Researcher: The target is a cytoplasmic protein from Archaeoglobus, or possibly one domain of it: MGEKFAIFLFTDEEMCMVHAFLYVKELNEKGIEAKLILEGKATAVPKLYADGKGLVGKWYSVAKENGWIDCTCKACSAVTGSLEAAEKEGLRICSDLNGHVSMEKYVSQGYRIIVL

The starting design is a 76-residue minibinder: MKFSEEVRRELRRRIRRHLRRFFGRYEGRDIIVTERALENMVDMLALEVEFEARRRGMSEEEALEYAEREMREMYS

This is the structural model for those sequences.
């Protein structure tokens, strides 16, 4: 069984977000399953970057369009005011851990988790 | 409503303690977390607690107890 990855992106530091999007792209293109979960301040991305502008917007749009963003956190999105934007962007919204996203769910599915 | 600096530090201390115990069970096996990422989680969870405490009118003591219950439910 090959390794597969779930990247929980908490930071809104632009270059960290850009690299997370690029590495998920690289892994998937090379046949290694990888998906992103938007958490923390990164839940603001659908609100701030839906227009696809800038480096973050470009690579967010690619990740979204290719289905590499598995979900965004409902509770965190409420705090960052991004819930409506996430819905408009067609992102799945996860709330299976008291409004947050369960990491152990992904562990049980065989994912190795990287938290950023 | 703003919590005192002392309560804000205690809130983060309790959240951090729960997260460290949780991630310790995975000890670089199934979940890889850096200290920076851990602190980002602590900050966001603390903000969520403050957000809910304000919405529900909790006292500082109630907010700390709320955080303990939530962390035990999510990360025990």
């Amino acid at each position: 069984m090959g390794e597969k990855f779930a990247i929980f992106l908490f930071t809104d530091e632009e270059m960290c977000m850009v690299h997370a999007f690029l590495y998920v792209k690289e892994l998937n293109e090379k046949g290694i399953e990888a998906k992103l979960i938007l958490e923390g301040k990164a839940t603001a991305v659908p609100k701030l970057y839906a227009d696809g502008k800038g480096l973050v917007g470009k690579w967010y749009s690619v990740a979204k369009e290719n289905g590499w963003i598995d979900c965004t956190c409902k509770a965190c999105s409420a705090v960052t005011g991004s819930l409506e934007a996430a819905e408009k962007e067609g992102l799945r919204i996860c709330s299976d851990l008291n409004g947050h996203v369960s990491m152990e769910k992904y562990v049980s599915q065989g994912y190795r988790i990287i938290v950023l | 409503m703003k919590f005192s600096e002392e309560v804000r530090r205690e809130l983060r201390r309790r959240i951090r303690r729960h997260l460290r115990r949780f991630f310790g069970r995975y000890e670089g096996r199934d979940i890889i977390v850096t200290e920076r990422a851990l602190e980002n989680m602590v900050d966001m969870l603390a903000l969520e607690v403050e957000f809910e405490a304000r919405r529900r009118g909790m006292s500082e003591e109630e907010a700390l107890e709320y955080a303990e219950r939530e962390m035990r439910e999510m990360y025990s």

Where do they meet?

Modeller: All structures and binding outcomes here are computed predictions, not measurements. The binder's strand pairs with target I113 and V115. Its first helix lies against target M103, E104 and V107, its second covers F10, G40, C76 and V79, and its third reaches the target loop around L97 and N98.

Researcher: What do M44F and F51W do in the opening round?

Modeller: The design is predicted to bind more tightly and becomes the baseline. Both positions sit in the second helix. F44 keeps methionine's contacts with target G40, C76 and V79 and adds K41 and T80, while W51 extends from target V79 to A78. Larger rings probably cover this patch better, though their contributions cannot be separated.

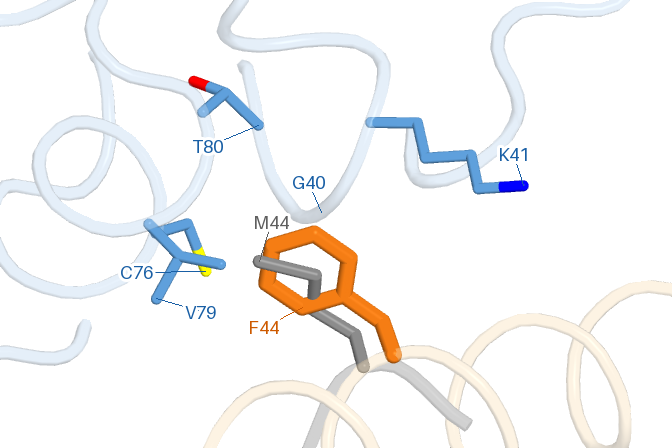
M44F beside target G40, K41, C76, V79 and T80, with the old side chain gray, the new orange and the target blue. Here and below, any dashes link polar atoms that lie close in one sampled model; the description keeps to bonds found in a majority of the models.

Researcher: And A37G with E52I, in the same helix?

Modeller: Predicted binding tightens, so both edits join the baseline. Alanine rests against target V115 and L116, which glycine only grazes, and position 52 has no stable contact either way. Binder I32 gains target R112, and binder Y75 regains L97, lost a round earlier. The binder may settle differently, but the local contacts don't explain the gain.

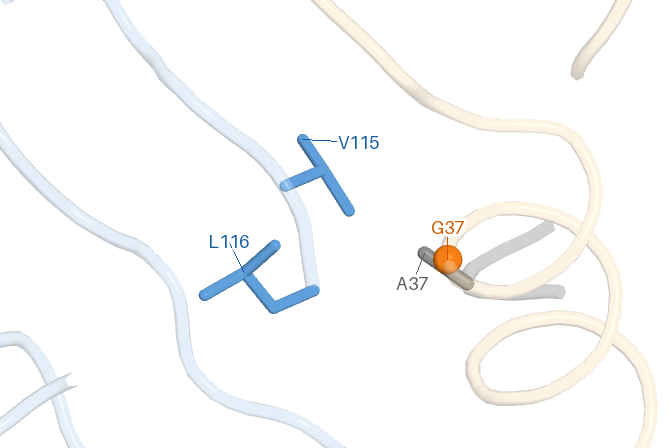
A37G beside target V115 and L116.

Researcher: What about G37A with F44M?

Modeller: This pair is predicted to bind more weakly, so the baseline stands. Alanine recovers its contact with target V115 and L116, but methionine gives up K41 and T80, and binder F23 leaves V115. Reduced coverage may contribute.

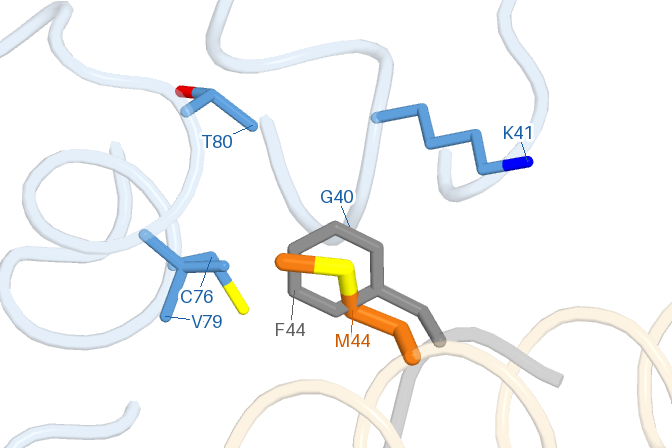
F44M beside target G40, K41, C76, V79 and T80.

Researcher: How do D30I, in a loop, and V33A, in the strand, fare?

Modeller: Weaker binding is predicted, and neither is kept. I30 touches target M103, V107 and I113 but loses aspartate's backbone hydrogen bond to I113, which binder R29 takes over. Position 33 trades packing against target V115 for a backbone bond. The strand pairing seems to slip.

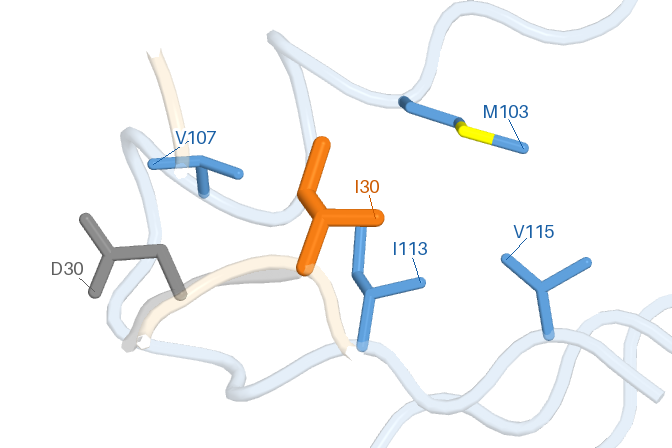
D30I near target M103, V107, I113 and V115, with the old binder laid onto the new pose.

Researcher: Suppose V33A comes with I32P.

Modeller: That design is predicted to bind far more weakly and is dropped. I32 forms backbone hydrogen bonds with target I113 and V115, whereas P32 holds no lasting contact, and A33 only brushes V115. Proline lacks an amide hydrogen, so it plausibly breaks the pairing.

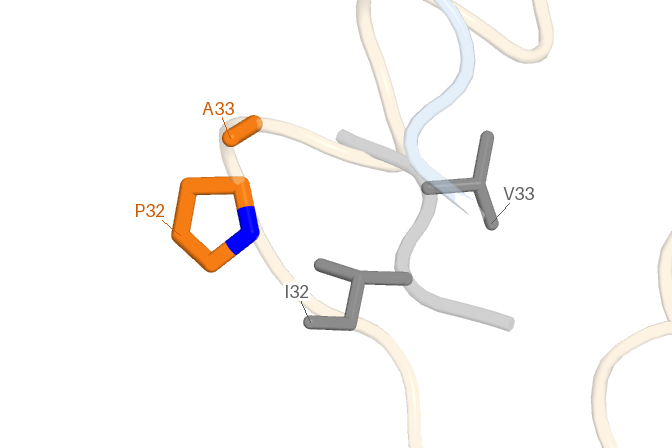
I32P and V33A, with the old binder laid onto the new pose and no target residue close enough to draw.

Researcher: What happens with F22V and I32L?

Modeller: Predicted binding is much weaker, leaving the baseline in place. In the first helix, valine loses phenylalanine's contact with target E104, and binder Y26 stops leaning on that residue. L32 keeps the backbone bonds but loses target R112. Pairing alone appears insufficient without the surrounding side-chain fit.

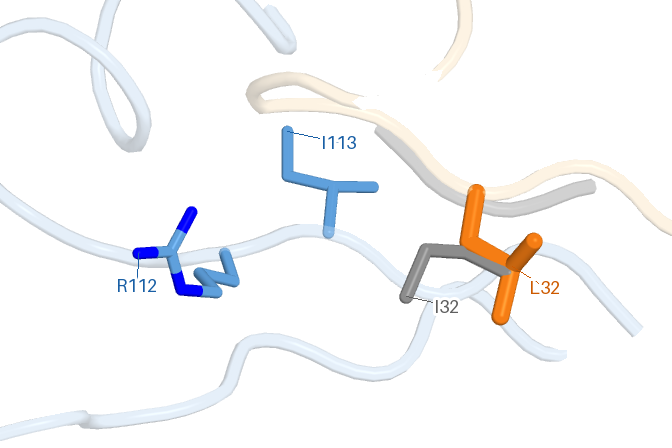
I32L beside target R112 and I113.

Researcher: And D30I with N40H?

Modeller: The pair is expected to bind more weakly and is set aside. I30 retains aspartate's contacts this time, yet binder I31 loses target M103 and binder I32 loses R112. In the second helix, H40 settles against target T11, where asparagine only skims F10, T11 and L116. Looser strand packing may be the cost.

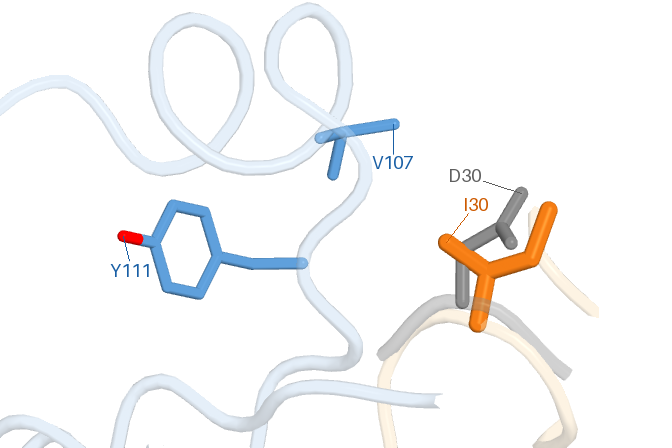
D30I beside target V107 and Y111.

Researcher: In the third helix, what do E70I and Y75E do?

Modeller: They weaken predicted binding sharply and are discarded. Position 70 loses a faint contact with target N98, position 75 leaves L97, and binder M74 lets go of N98 and H100. A charged glutamate is probably a poor substitute for a ring against leucine.

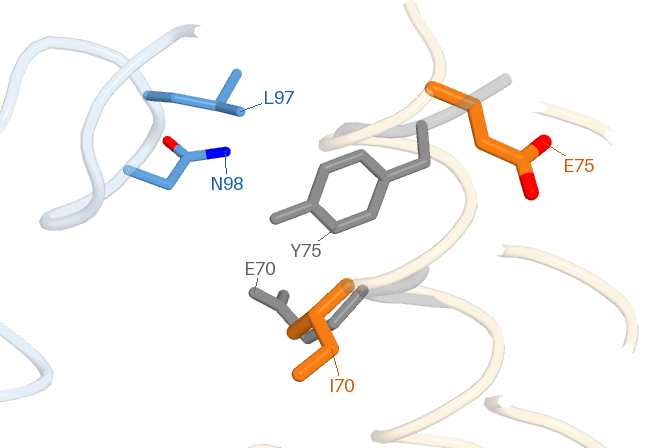
Y75E and E70I beside target L97 and N98.

Researcher: How about I31V with W51I?

Modeller: Much weaker binding is predicted, so the baseline holds. In the strand, valine keeps target I113 but loses M103 and V107. I51 hardly reaches target V79, while tryptophan covers both it and A78. Both edits shrink hydrophobic side chains, probably leaving these surfaces underfilled.

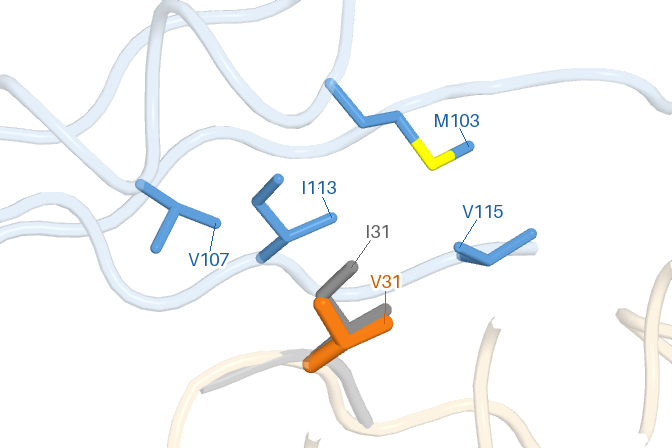
I31V beside target M103, V107, I113 and V115.

Researcher: What if V33A and N40H come together?

Modeller: Predicted binding is about unchanged, and the baseline stays. Alanine still meets target V115, and histidine again rests on T11. Unless their effects cancel, both are tolerated, which suggests that D30I and I32P are the costlier partners in the earlier rounds.

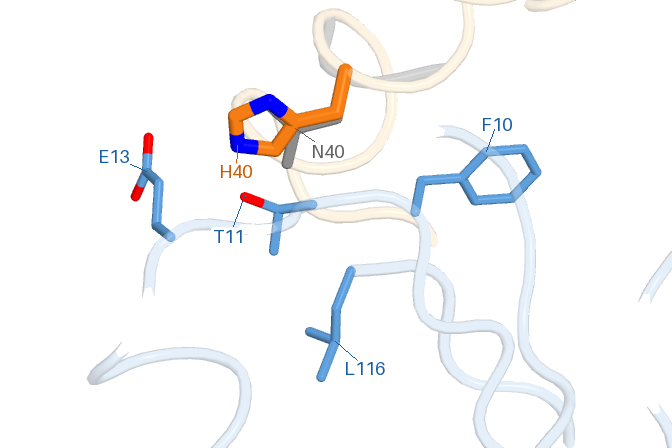
N40H beside target F10, T11, E13 and L116.

Researcher: And V33P with F44M?

Modeller: This version is predicted to bind more weakly and is not kept. Proline preserves the contact with target V115, and binder T34 adds hydrogen bonds there. However, methionine loses target K41 and T80, and binder F23 loses M103. The new bonds apparently don't compensate.

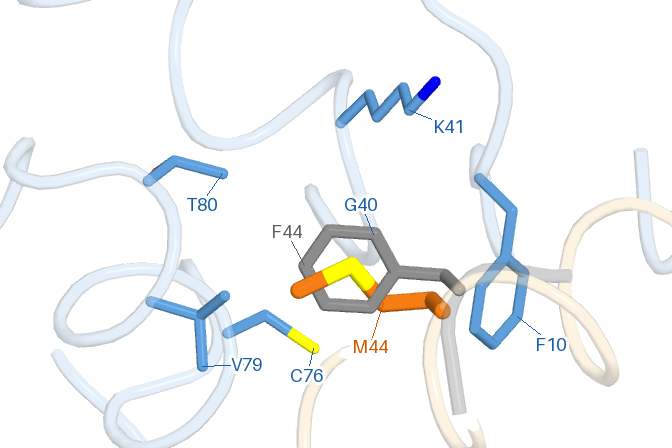
F44M among target F10, G40, K41, C76, V79 and T80.

Researcher: What does D30Y do alongside F44M?

Modeller: Modelled binding weakens, so neither carries forward. Tyrosine keeps aspartate's contacts with target V107 and I113, but the binder's strand loses packing against M103 and R112. Methionine again misses target K41 and T80, a recurring loss that argues for phenylalanine, although F44M never appears alone.

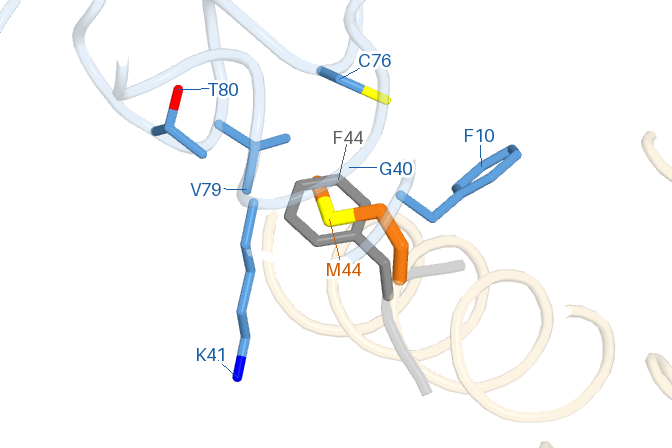
F44M with target F10, G40, K41, C76, V79 and T80.

Researcher: What comes of I31L and E70R?

Modeller: The binder is predicted to hold far more weakly, and both are dropped. Leucine, like valine, keeps target I113 but loses M103 and V107, so shape may matter as well as size. R70 gains a hydrogen bond to the backbone of target N98, but binder E73 loses its own bond to that residue.

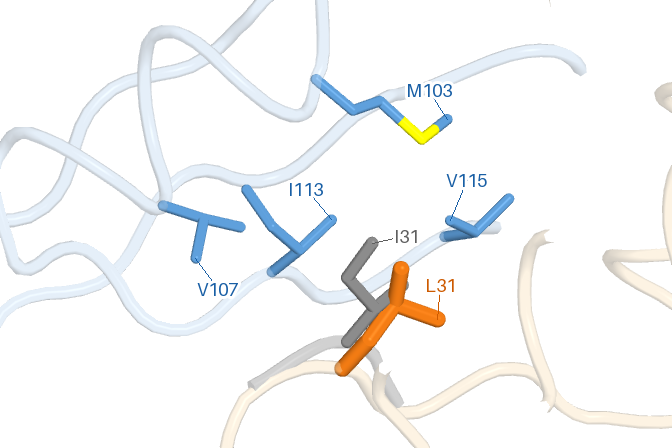
I31L beside target M103, V107, I113 and V115.

Researcher: And Y26I with R36L?

Modeller: Predicted binding falls steeply, and the baseline remains. In the first helix, Y26 hydrogen-bonds to target E104 and lies against V107. In the second, R36 forms a salt bridge with target E13. Neither replacement keeps a stable contact, and neither side chain can pair with a carboxylate, which likely explains the loss.

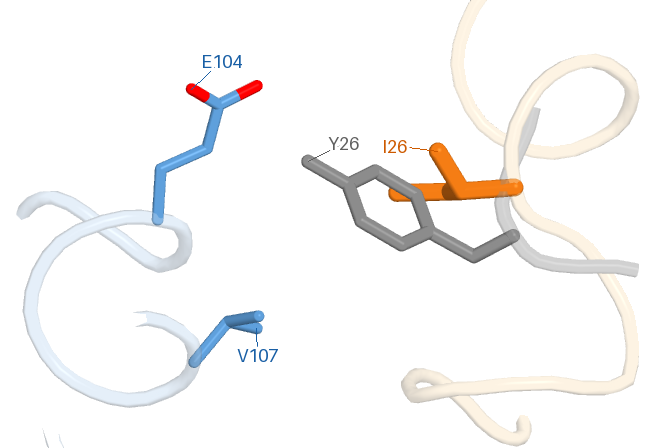
Y26I beside target E104 and V107.

Researcher: How do F22Y and F44L compare?

Modeller: They give much weaker predicted binding and are not adopted. Y22 only grazes target M103 and E104, perhaps because its hydroxyl fits poorly. L44 keeps target G40 and C76 and picks up F10, but loses K41, V79 and T80. Hydrophobicity alone seems not to replace the broad ring.

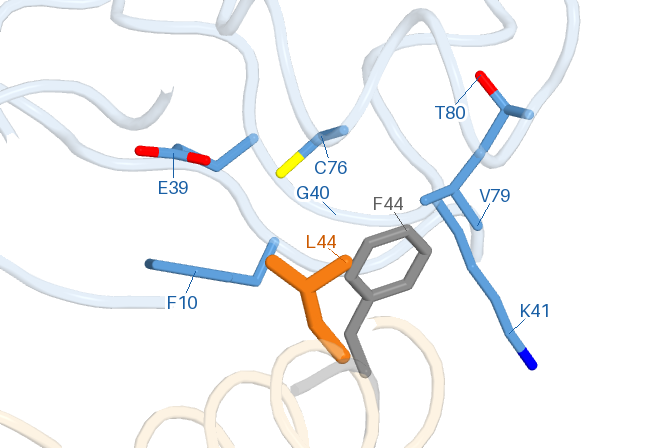
F44L near target F10, G40, K41, C76, V79 and T80.

Researcher: What about M41N with E73K?

Modeller: The result is predicted to bind far more weakly and is left behind. In the second helix, methionine spans target F10 and M103, while the shorter, polar asparagine reaches only F10. In the third, lysine loses glutamate's hydrogen bond to target N98. Either loss could matter.

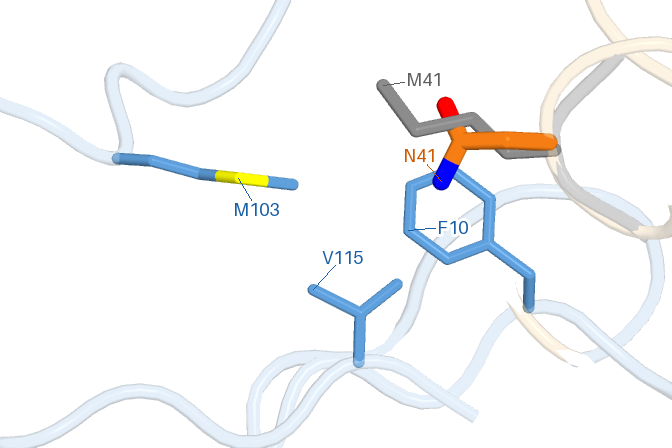
M41N beside target F10, M103 and V115.

Researcher: Which design is best overall?

Modeller: The baseline carrying A37G, M44F, F51W and E52I has a confidently modelled interface and is predicted to bind far more tightly than the start: MKFSEEVRRELRRRIRRHLRRFFGRYEGRDIIVTERGLENMVDFLALEVEWIARRRGMSEEEALEYAEREMREMYS

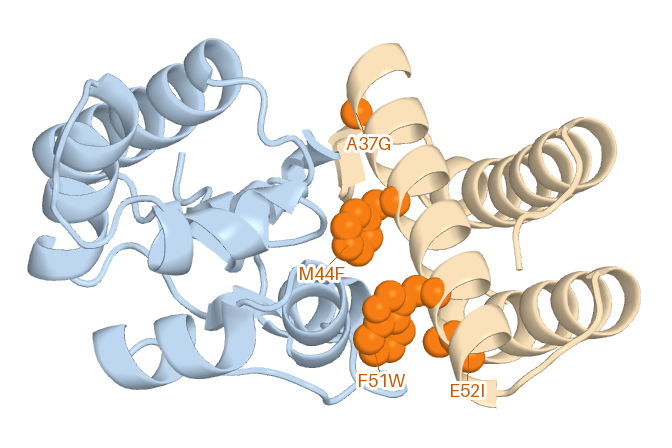
The final complex, with the target pale blue, the binder pale orange and side chains that differ from the start as orange spheres.

Researcher: So what does this target want from a binder?

Modeller: With edits always paired, individual preferences are inferences. The predictions favor a binder strand whose backbone at 32 pairs with target I113 and V115, with isoleucine at 31 against M103 and V107. They favor large aromatics at binder 44 and 51 around target V79, and a long hydrophobic side chain at 41 between target F10 and M103.

Around that core, they favor binder F22 and Y26 at target E104, R36 at target E13, E73 at target N98 and Y75 at target L97. Binder G37 and I52 help as a pair, while A33 with H40 is tolerated. They disfavor proline at 32, bulky replacements for D30, smaller or reshaped core side chains, and removing the polar partners of the target's glutamates.